# Designing a minibinder against EpsL

The target is the cholera toxin secretion protein EpsL, from Enterobacterales.

Target sequence: MPNRKPREQARLILRLPSDETQPVLWYFASAEGHQQGSLAMGESDDQLVSLLARYPAWVLVPASELVFHRVTLPRRARRQRLQVLPFMLEEQLATDVERLHFAILQQSGDVCDVAVVDKSLMHQWIARCERLGVQVQAMLPDVLALPLAADGWSAVSLNDQWLFRREKHAGMIVESSWLSEFFGRVGTAGN

Starting binder sequence: DFLVELVKNNPNMLLLTFKKDGRITVVKNKDASIEDVKKEVEKLIGKKYRAEKLEDAIYLLIPV

Modelled complex:
């Protein structure tokens, strides 16, 4: 058989900003090469428009806007987990639970991994995808795109931030100005 | 796999995977020098390393 090109699946990835005044970052890779760019508010990008018309996209949202929780549900609540989660987490959350969106990242038996985000922000992200014409293949926290290290953690730098992942369904973002203190703490713990 | 390709092709990204034994797997931009990247990581972590190539743009940093 003739060989197939490795990585022949095309991939379009967008990362939405926390603040709508910041650009949407995008990356496209295929067997033929890669393209990347940023789309500032109010601008158009003919390259991106062409790609969005042809490909579905992974949409990464900034984990700085999310809170991750692991919750053990009563067995009888497994089918009603979205109704139960707000009550179970109400005392731990700083914001009125009616203003929050709860997304199930994974459920394994009675254990549920949840991401929590402001409803209005979630609606803003969805509306932005609709205005751009994005065919959303997946929407996930940006930190969960990092590899999961078996006995450690992963970090990626992006401009003035570092995205960290240590757990399957949790991560964090650290600004560069706090970086030495952060690595000092994790370096002490992990050596 | 797409993150590895993204990092290789983005000069503003560096991917580090920290292992419990103190080794670090590094994915760098394809045009970046491993020596410059190693020095950057050494300044960040406060430890010295030697680098072993695993594949194009991917290295293992081993504490010295």
């Amino acid at each position: 058989m003739p060989n197939r090109k490795p990585r022949e699946q095309a991939r379009l990835i967008l990362r939405l900003p926390s603040d709508e005044t910041q650009p949407v970052l995008w990356y496209f890779a295929s067997a033929e090469g890669h393209q990347q760019g940023s789309l500032a508010m109010g601008e158009s990008d003919d390259q991106l428009v062409s790609l969005l018309a042809r490909y579905p996209a992974w949409v990464l949202v900034p984990a700085s806007e999310l809170v991750f929780h692991r919750v053990t549900l009563p067995r009888r609540a497994r089918r009603q987990r979205l109704q139960v989660l707000p009550f179970m987490l109400e005392e731990q959350l700083a914001t009125d639970v009616e203003r929050l969106h709860f997304a199930i990242l994974q459920q394994s038996g009675d254990v549920c991994d949840v991401a929590v985000v402001d409803k209005s922000l979630m609606h803003q992200w969805i509306a932005r995808c609709e205005r751009l014409g994005v065919q959303v293949q997946a929407m996930l926290p940006d930190v969960l795109a990092l590899p999961l290290a078996a006995d450690g953690w992963s970090a990626v730098s992006l401009n003035d931030q570092w995205l960290f992942r240590r757990e399957k369904h949790a991560g964090m973002i650290v600004e560069s100005s706090w970086l030495s203190e952060f690595f000092g703490r994790v370096g002490t713990a992990g050596n | 796999d797409f993150l590895v390709e993204l990092v290789k092709n983005n000069p503003n990204m560096l991917l580090l995977t920290f292992k419990k034994d103190g080794r670090i797997t590094v994915v760098k931009n394809k045009d970046a020098s491993i020596e410059d990247v190693k020095k950057e990581v050494e300044k960040l972590i406060g430890k010295k390393y030697r680098a072993e190539k695993l594949e194009d743009a991917i290295y293992l940093l081993i504490p010295v």

All structures and binding effects here come from computation, not measurement.

## E to R at position 40

Does this substitution leave predicted binding unchanged?

Result: Yes, roughly, so the starting design remains the parent. In the binder's second helix, E40 has no steady contact, and arginine only grazes target S157 and W162.

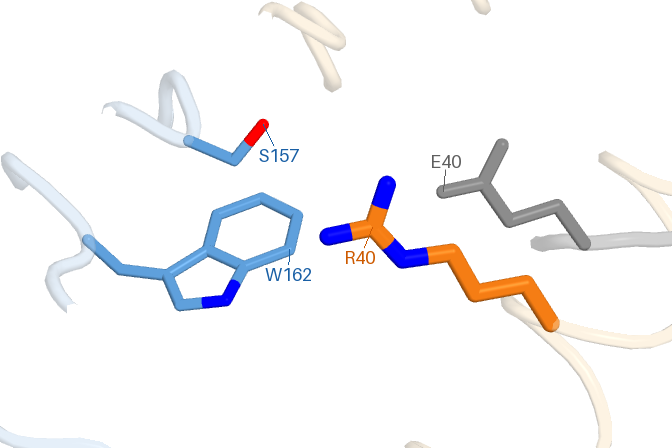
E to R at position 40 near target S157 and W162, with the old side chain gray, the new orange and the target blue. Throughout, dashed lines are the polar contacts of just the one model drawn; the text counts only contacts that most of the models share.

## E to D at position 5, F to L at position 18

How does this pair change predicted affinity?

Result: It raises it, and the variant becomes the parent. In the first helix, E5 brushes target Y27 and H34, while the shorter aspartate packs and hydrogen-bonds with both. On the binder's strand, L18 keeps the backbone bond and packing with target W153 but gives up F183. This variant alone cannot assign the credit.

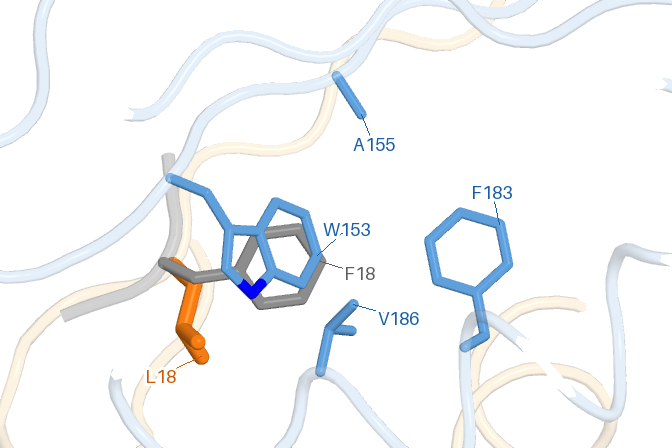
F to L at position 18, with target W153, A155 and F183.

## L to I at position 15

What does this substitution do to predicted affinity?

Result: It lowers it sharply. The parent's L15, on the strand, rests against target V156; with isoleucine, the binder cannot be placed reliably. Branching next to the backbone may fit poorly here.

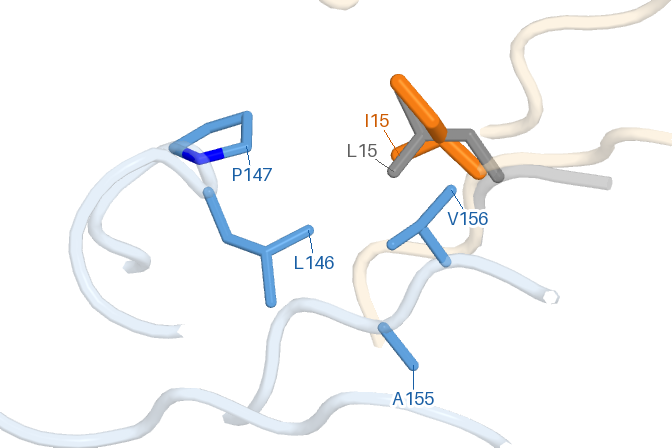
L to I at position 15, with target L146, P147 and V156.

## L to I at position 16, L to F at position 44

Do these substitutions leave predicted binding unchanged?

Result: Yes, about, and the parent stays. Strand residue 16 keeps its backbone bond to target A155 and contact with W162, trading F183 for W153. In the second helix, F44 meets target W162, L179 and F183, as leucine does. This greasy patch seems to tolerate some reshaping.

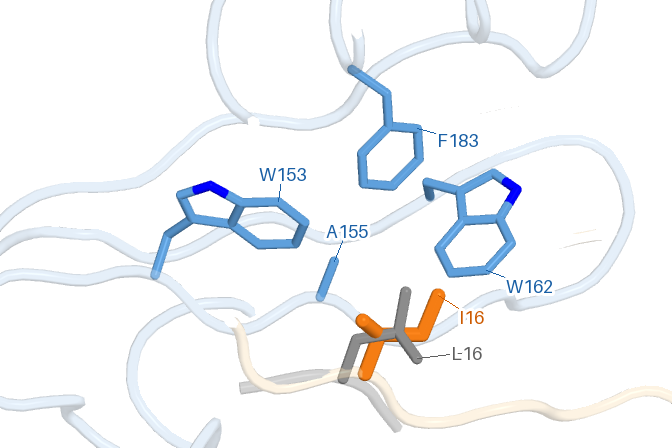
L to I at position 16, with target W153, A155, W162 and F183.

## K to T at position 19

How does this substitution change predicted affinity?

Result: It raises it greatly, giving a new parent. K19 has no steady contact, and threonine only skims target D151. Elsewhere, binder M13 gains target L158 and binder L16 gains W153. Threonine favors strands, so it may help indirectly by steadying this one.

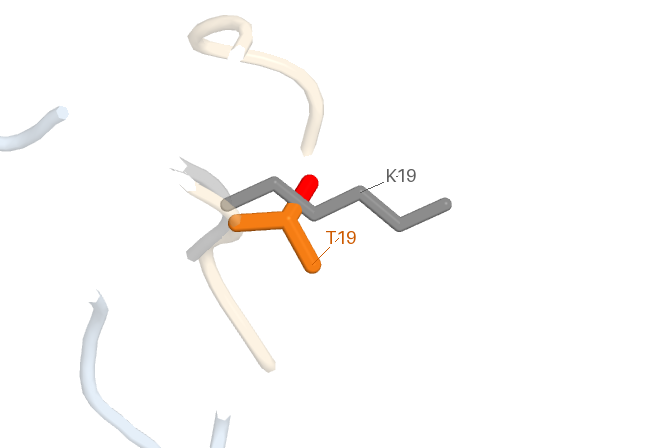
K to T at position 19, with no target residue close enough to draw.

## D to E at position 5

What does this reversal do to predicted affinity?

Result: It leaves it about the same, so D5 stays. Glutamate still touches target Y27 but loses that hydrogen bond and the H34 contact. Binder N9 gains a bond to H34, perhaps compensating. Either acid seems acceptable.

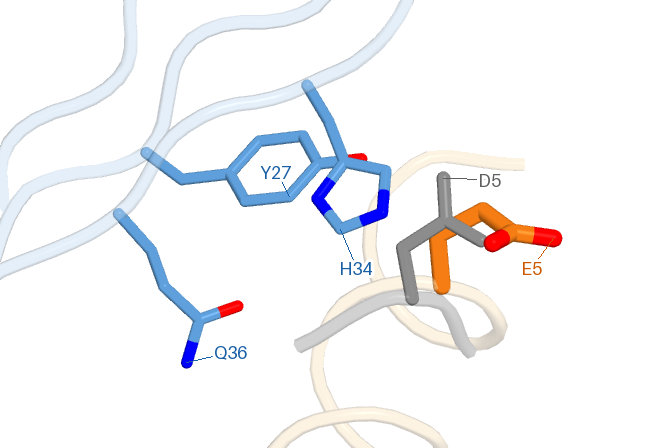
D to E at position 5, with target Y27, H34 and Q36.

## L to A at position 3, L to R at position 15

Do these substitutions leave predicted binding unchanged?

Result: No, it falls steeply. The parent's L3, in the first helix, contacts target L146, and L15 contacts V156. The variant has no dependable bound arrangement. Shrinking one leucine and putting a charge in place of the other could each spoil nonpolar packing.

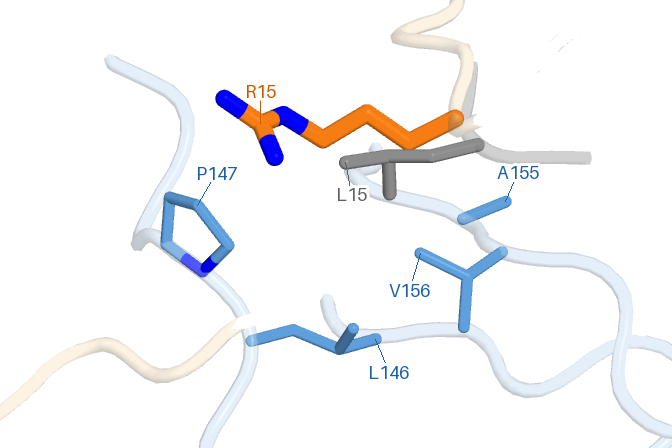
L to R at position 15, with target L146, P147 and V156.

## E to R at position 40, in the current parent

How does arginine change predicted affinity in this setting?

Result: It raises it, and R40 is carried forward. Glutamate grazes target W162; arginine grazes W162 and S157. Binder N9 gains packing and a hydrogen bond with target H34, while binder D5, L6 and M13 lose contacts. These shifts do not clearly explain the gain, but a substitution's effect can depend on its background.

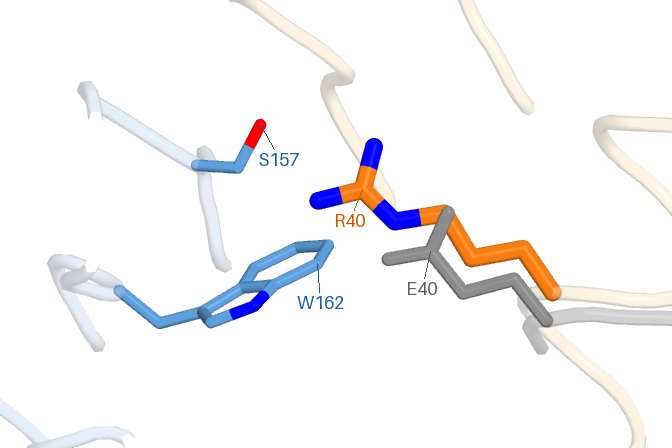
E to R at position 40, with target S157 and W162.

## K to H at position 20

What does this substitution do to predicted affinity?

Result: It lowers it. In the loop after the strand, both residues lie against target D151, and histidine even adds a backbone bond. Losing lysine's positive charge beside that acid may outweigh the addition.

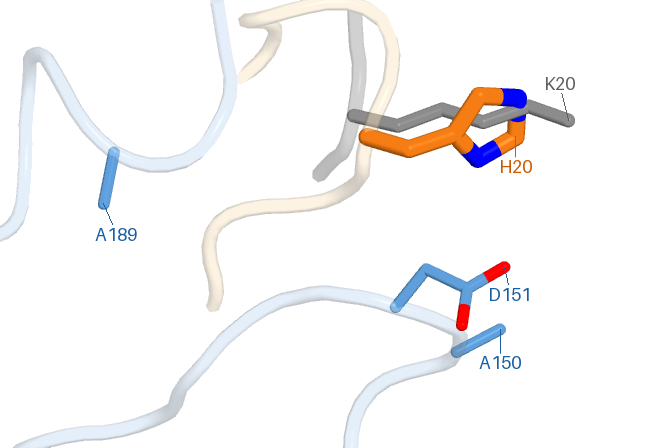
K to H at position 20, with target A150, D151 and A189.

## I to Q at position 45

Does this substitution leave predicted binding unchanged?

Result: No, it goes down. From the second helix, I45 nestles against target W153, F183 and G187. Polar glutamine only brushes the aromatic rings, and binder K47 loses its hydrogen bond to the G187 backbone. The site appears to want snug hydrophobic packing.

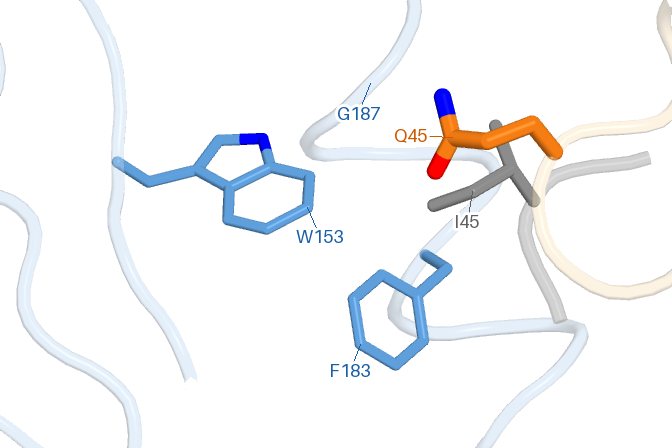
I to Q at position 45, with target W153, F183 and G187.

## L to F at position 18

How does this reversal change predicted affinity?

Result: It lowers it greatly. Phenylalanine keeps the backbone bond and packing with target W153 but touches F183 instead of G187. Binder I45 loses W153, and K47 loses its bond to G187, so the ring may crowd its neighbors. This suggests that leucine contributed to the earlier paired gain.

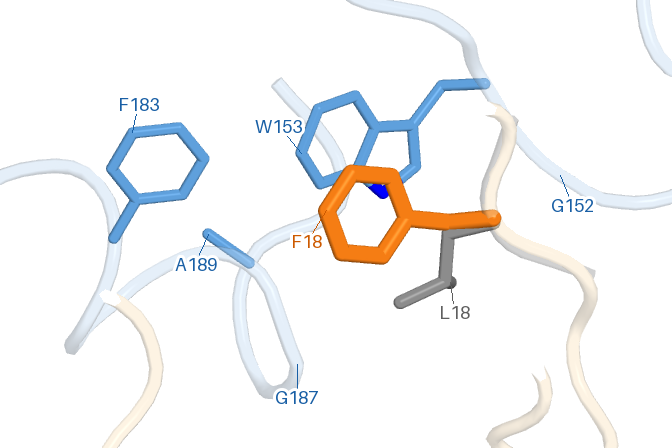
L to F at position 18, with target W153, F183 and G187.

## L to I at position 18

What does this substitution do to predicted affinity?

Result: It lowers it sharply. Isoleucine holds target W153 as leucine does but misses G187, and binder I45 loses W153. The two side chains are the same size, so shape probably matters here.

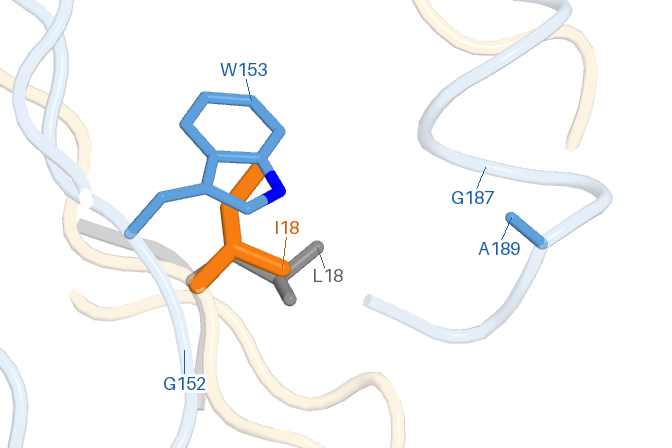
L to I at position 18, with target G152, W153 and G187.

## N to I at position 12

Does this substitution leave predicted binding unchanged?

Result: No, it drops a long way. This loop residue keeps its backbone hydrogen bond with target S157 and gains N159, but binder L6 and N9 lose packing with target Y27 and H34. A branched, nonpolar residue may strain the loop and shift the first helix.

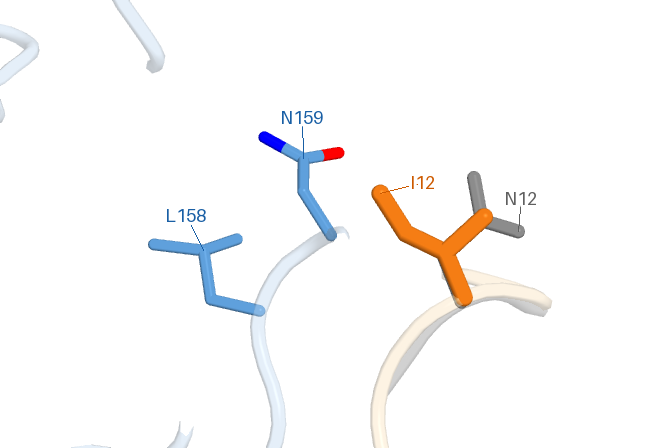
N to I at position 12, with target L158 and N159.

## L to V at position 3, M to K at position 13

How does this pair change predicted affinity?

Result: It lowers it greatly. V3 adds target A145 and V156 to its L146 contact. Loop residue 13 stays peripheral, brushing target S157 and L158 instead of V156 and S157. Farther away, binder I45 loses target W153 and K47 loses its G187 bond. The added contacts evidently do not compensate, and neither substitution can be singled out.

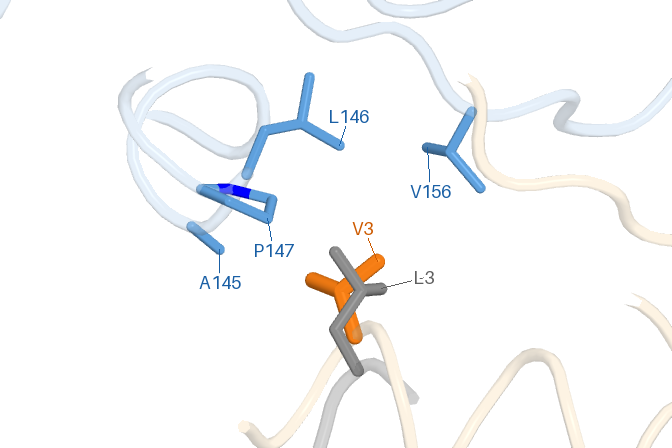
L to V at position 3, with target A145, L146 and V156.

## N to S at position 12

What does this substitution do to predicted affinity?

Result: It leaves it essentially unchanged, and N12 stays. Serine preserves the backbone hydrogen bond with target S157. So does isoleucine, which suggests that the loop also needs a small polar side chain.

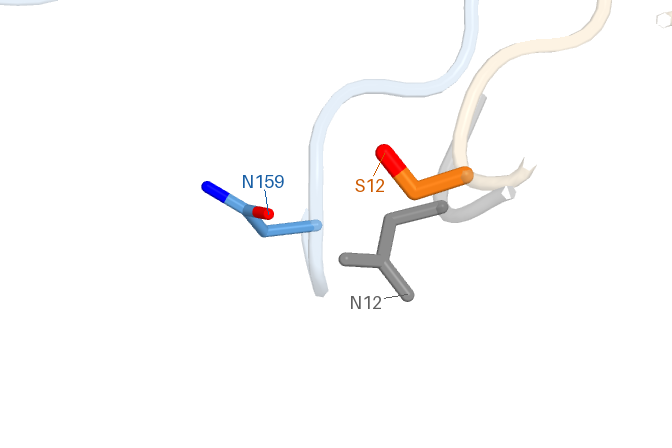
N to S at position 12, with target N159.

## L to Y at position 15, I to V at position 45

Do these substitutions leave predicted binding unchanged?

Result: No, it falls steeply. Y15 contacts target P147 instead of V156, while the shorter V45 loses W153 and G187 and only skims F183 and G184. Binder N12 also loses its bond to target S157. An oversized ring, an underfilled patch or both could be responsible.

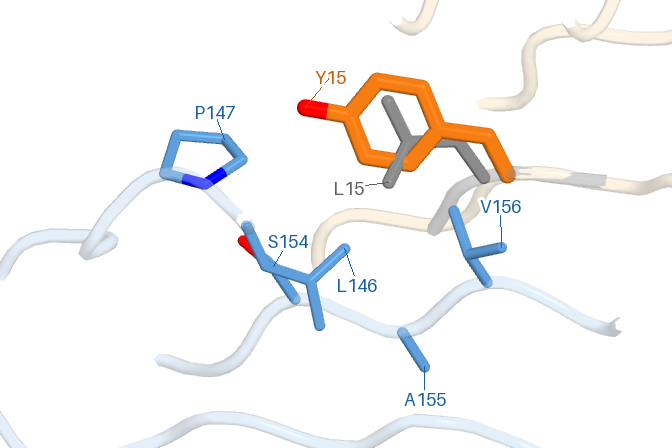
L to Y at position 15, with target L146, P147 and V156.

## The final design

The best design combines E to D at position 5, F to L at position 18, K to T at position 19 and E to R at position 40. It is predicted to bind far better than the start, with a confidently modelled interface.

Final sequence: DFLVDLVKNNPNMLLLTLTKDGRITVVKNKDASIEDVKKRVEKLIGKKYRAEKLEDAIYLLIPV

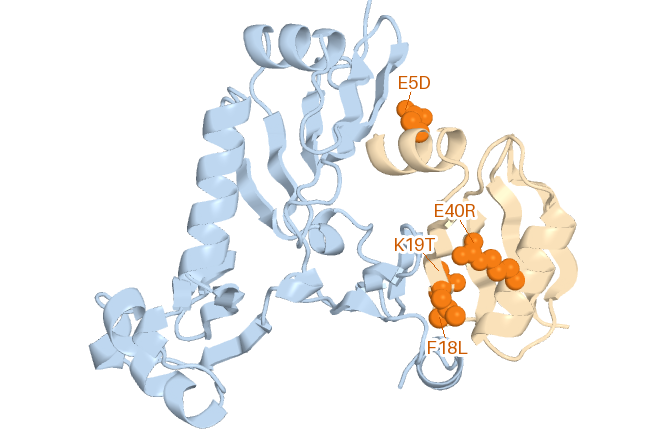
The final complex, with the target pale blue, the binder pale orange and the changed side chains as orange spheres.

## What this target wants

The predictions favor a binder strand whose residues 14, 16 and 18 pair through the backbone with target S157, A155 and W153. Leucine is preferred at 15 and 18. Binder positions 16, 44 and 45 supply hydrophobic side chains for the patch formed by target W153, W162, L179 and F183, with some apparent freedom at 16 and 44 and isoleucine favored at 45.

In the binder's first helix, nonpolar F2, L3 and L6 cover target I13, Y27, A145 and L146, while N9 hydrogen-bonds to H34. Around the edges, the models favor either acid at 5, asparagine or serine at 12, lysine at 20, and threonine at 19 and arginine at 40 despite their scant contact.

They disfavor isoleucine at 12, 15 or 18, phenylalanine at 18, histidine at 20 and glutamine at 45. Even a swap between similar hydrophobic residues can be costly where the fit is close.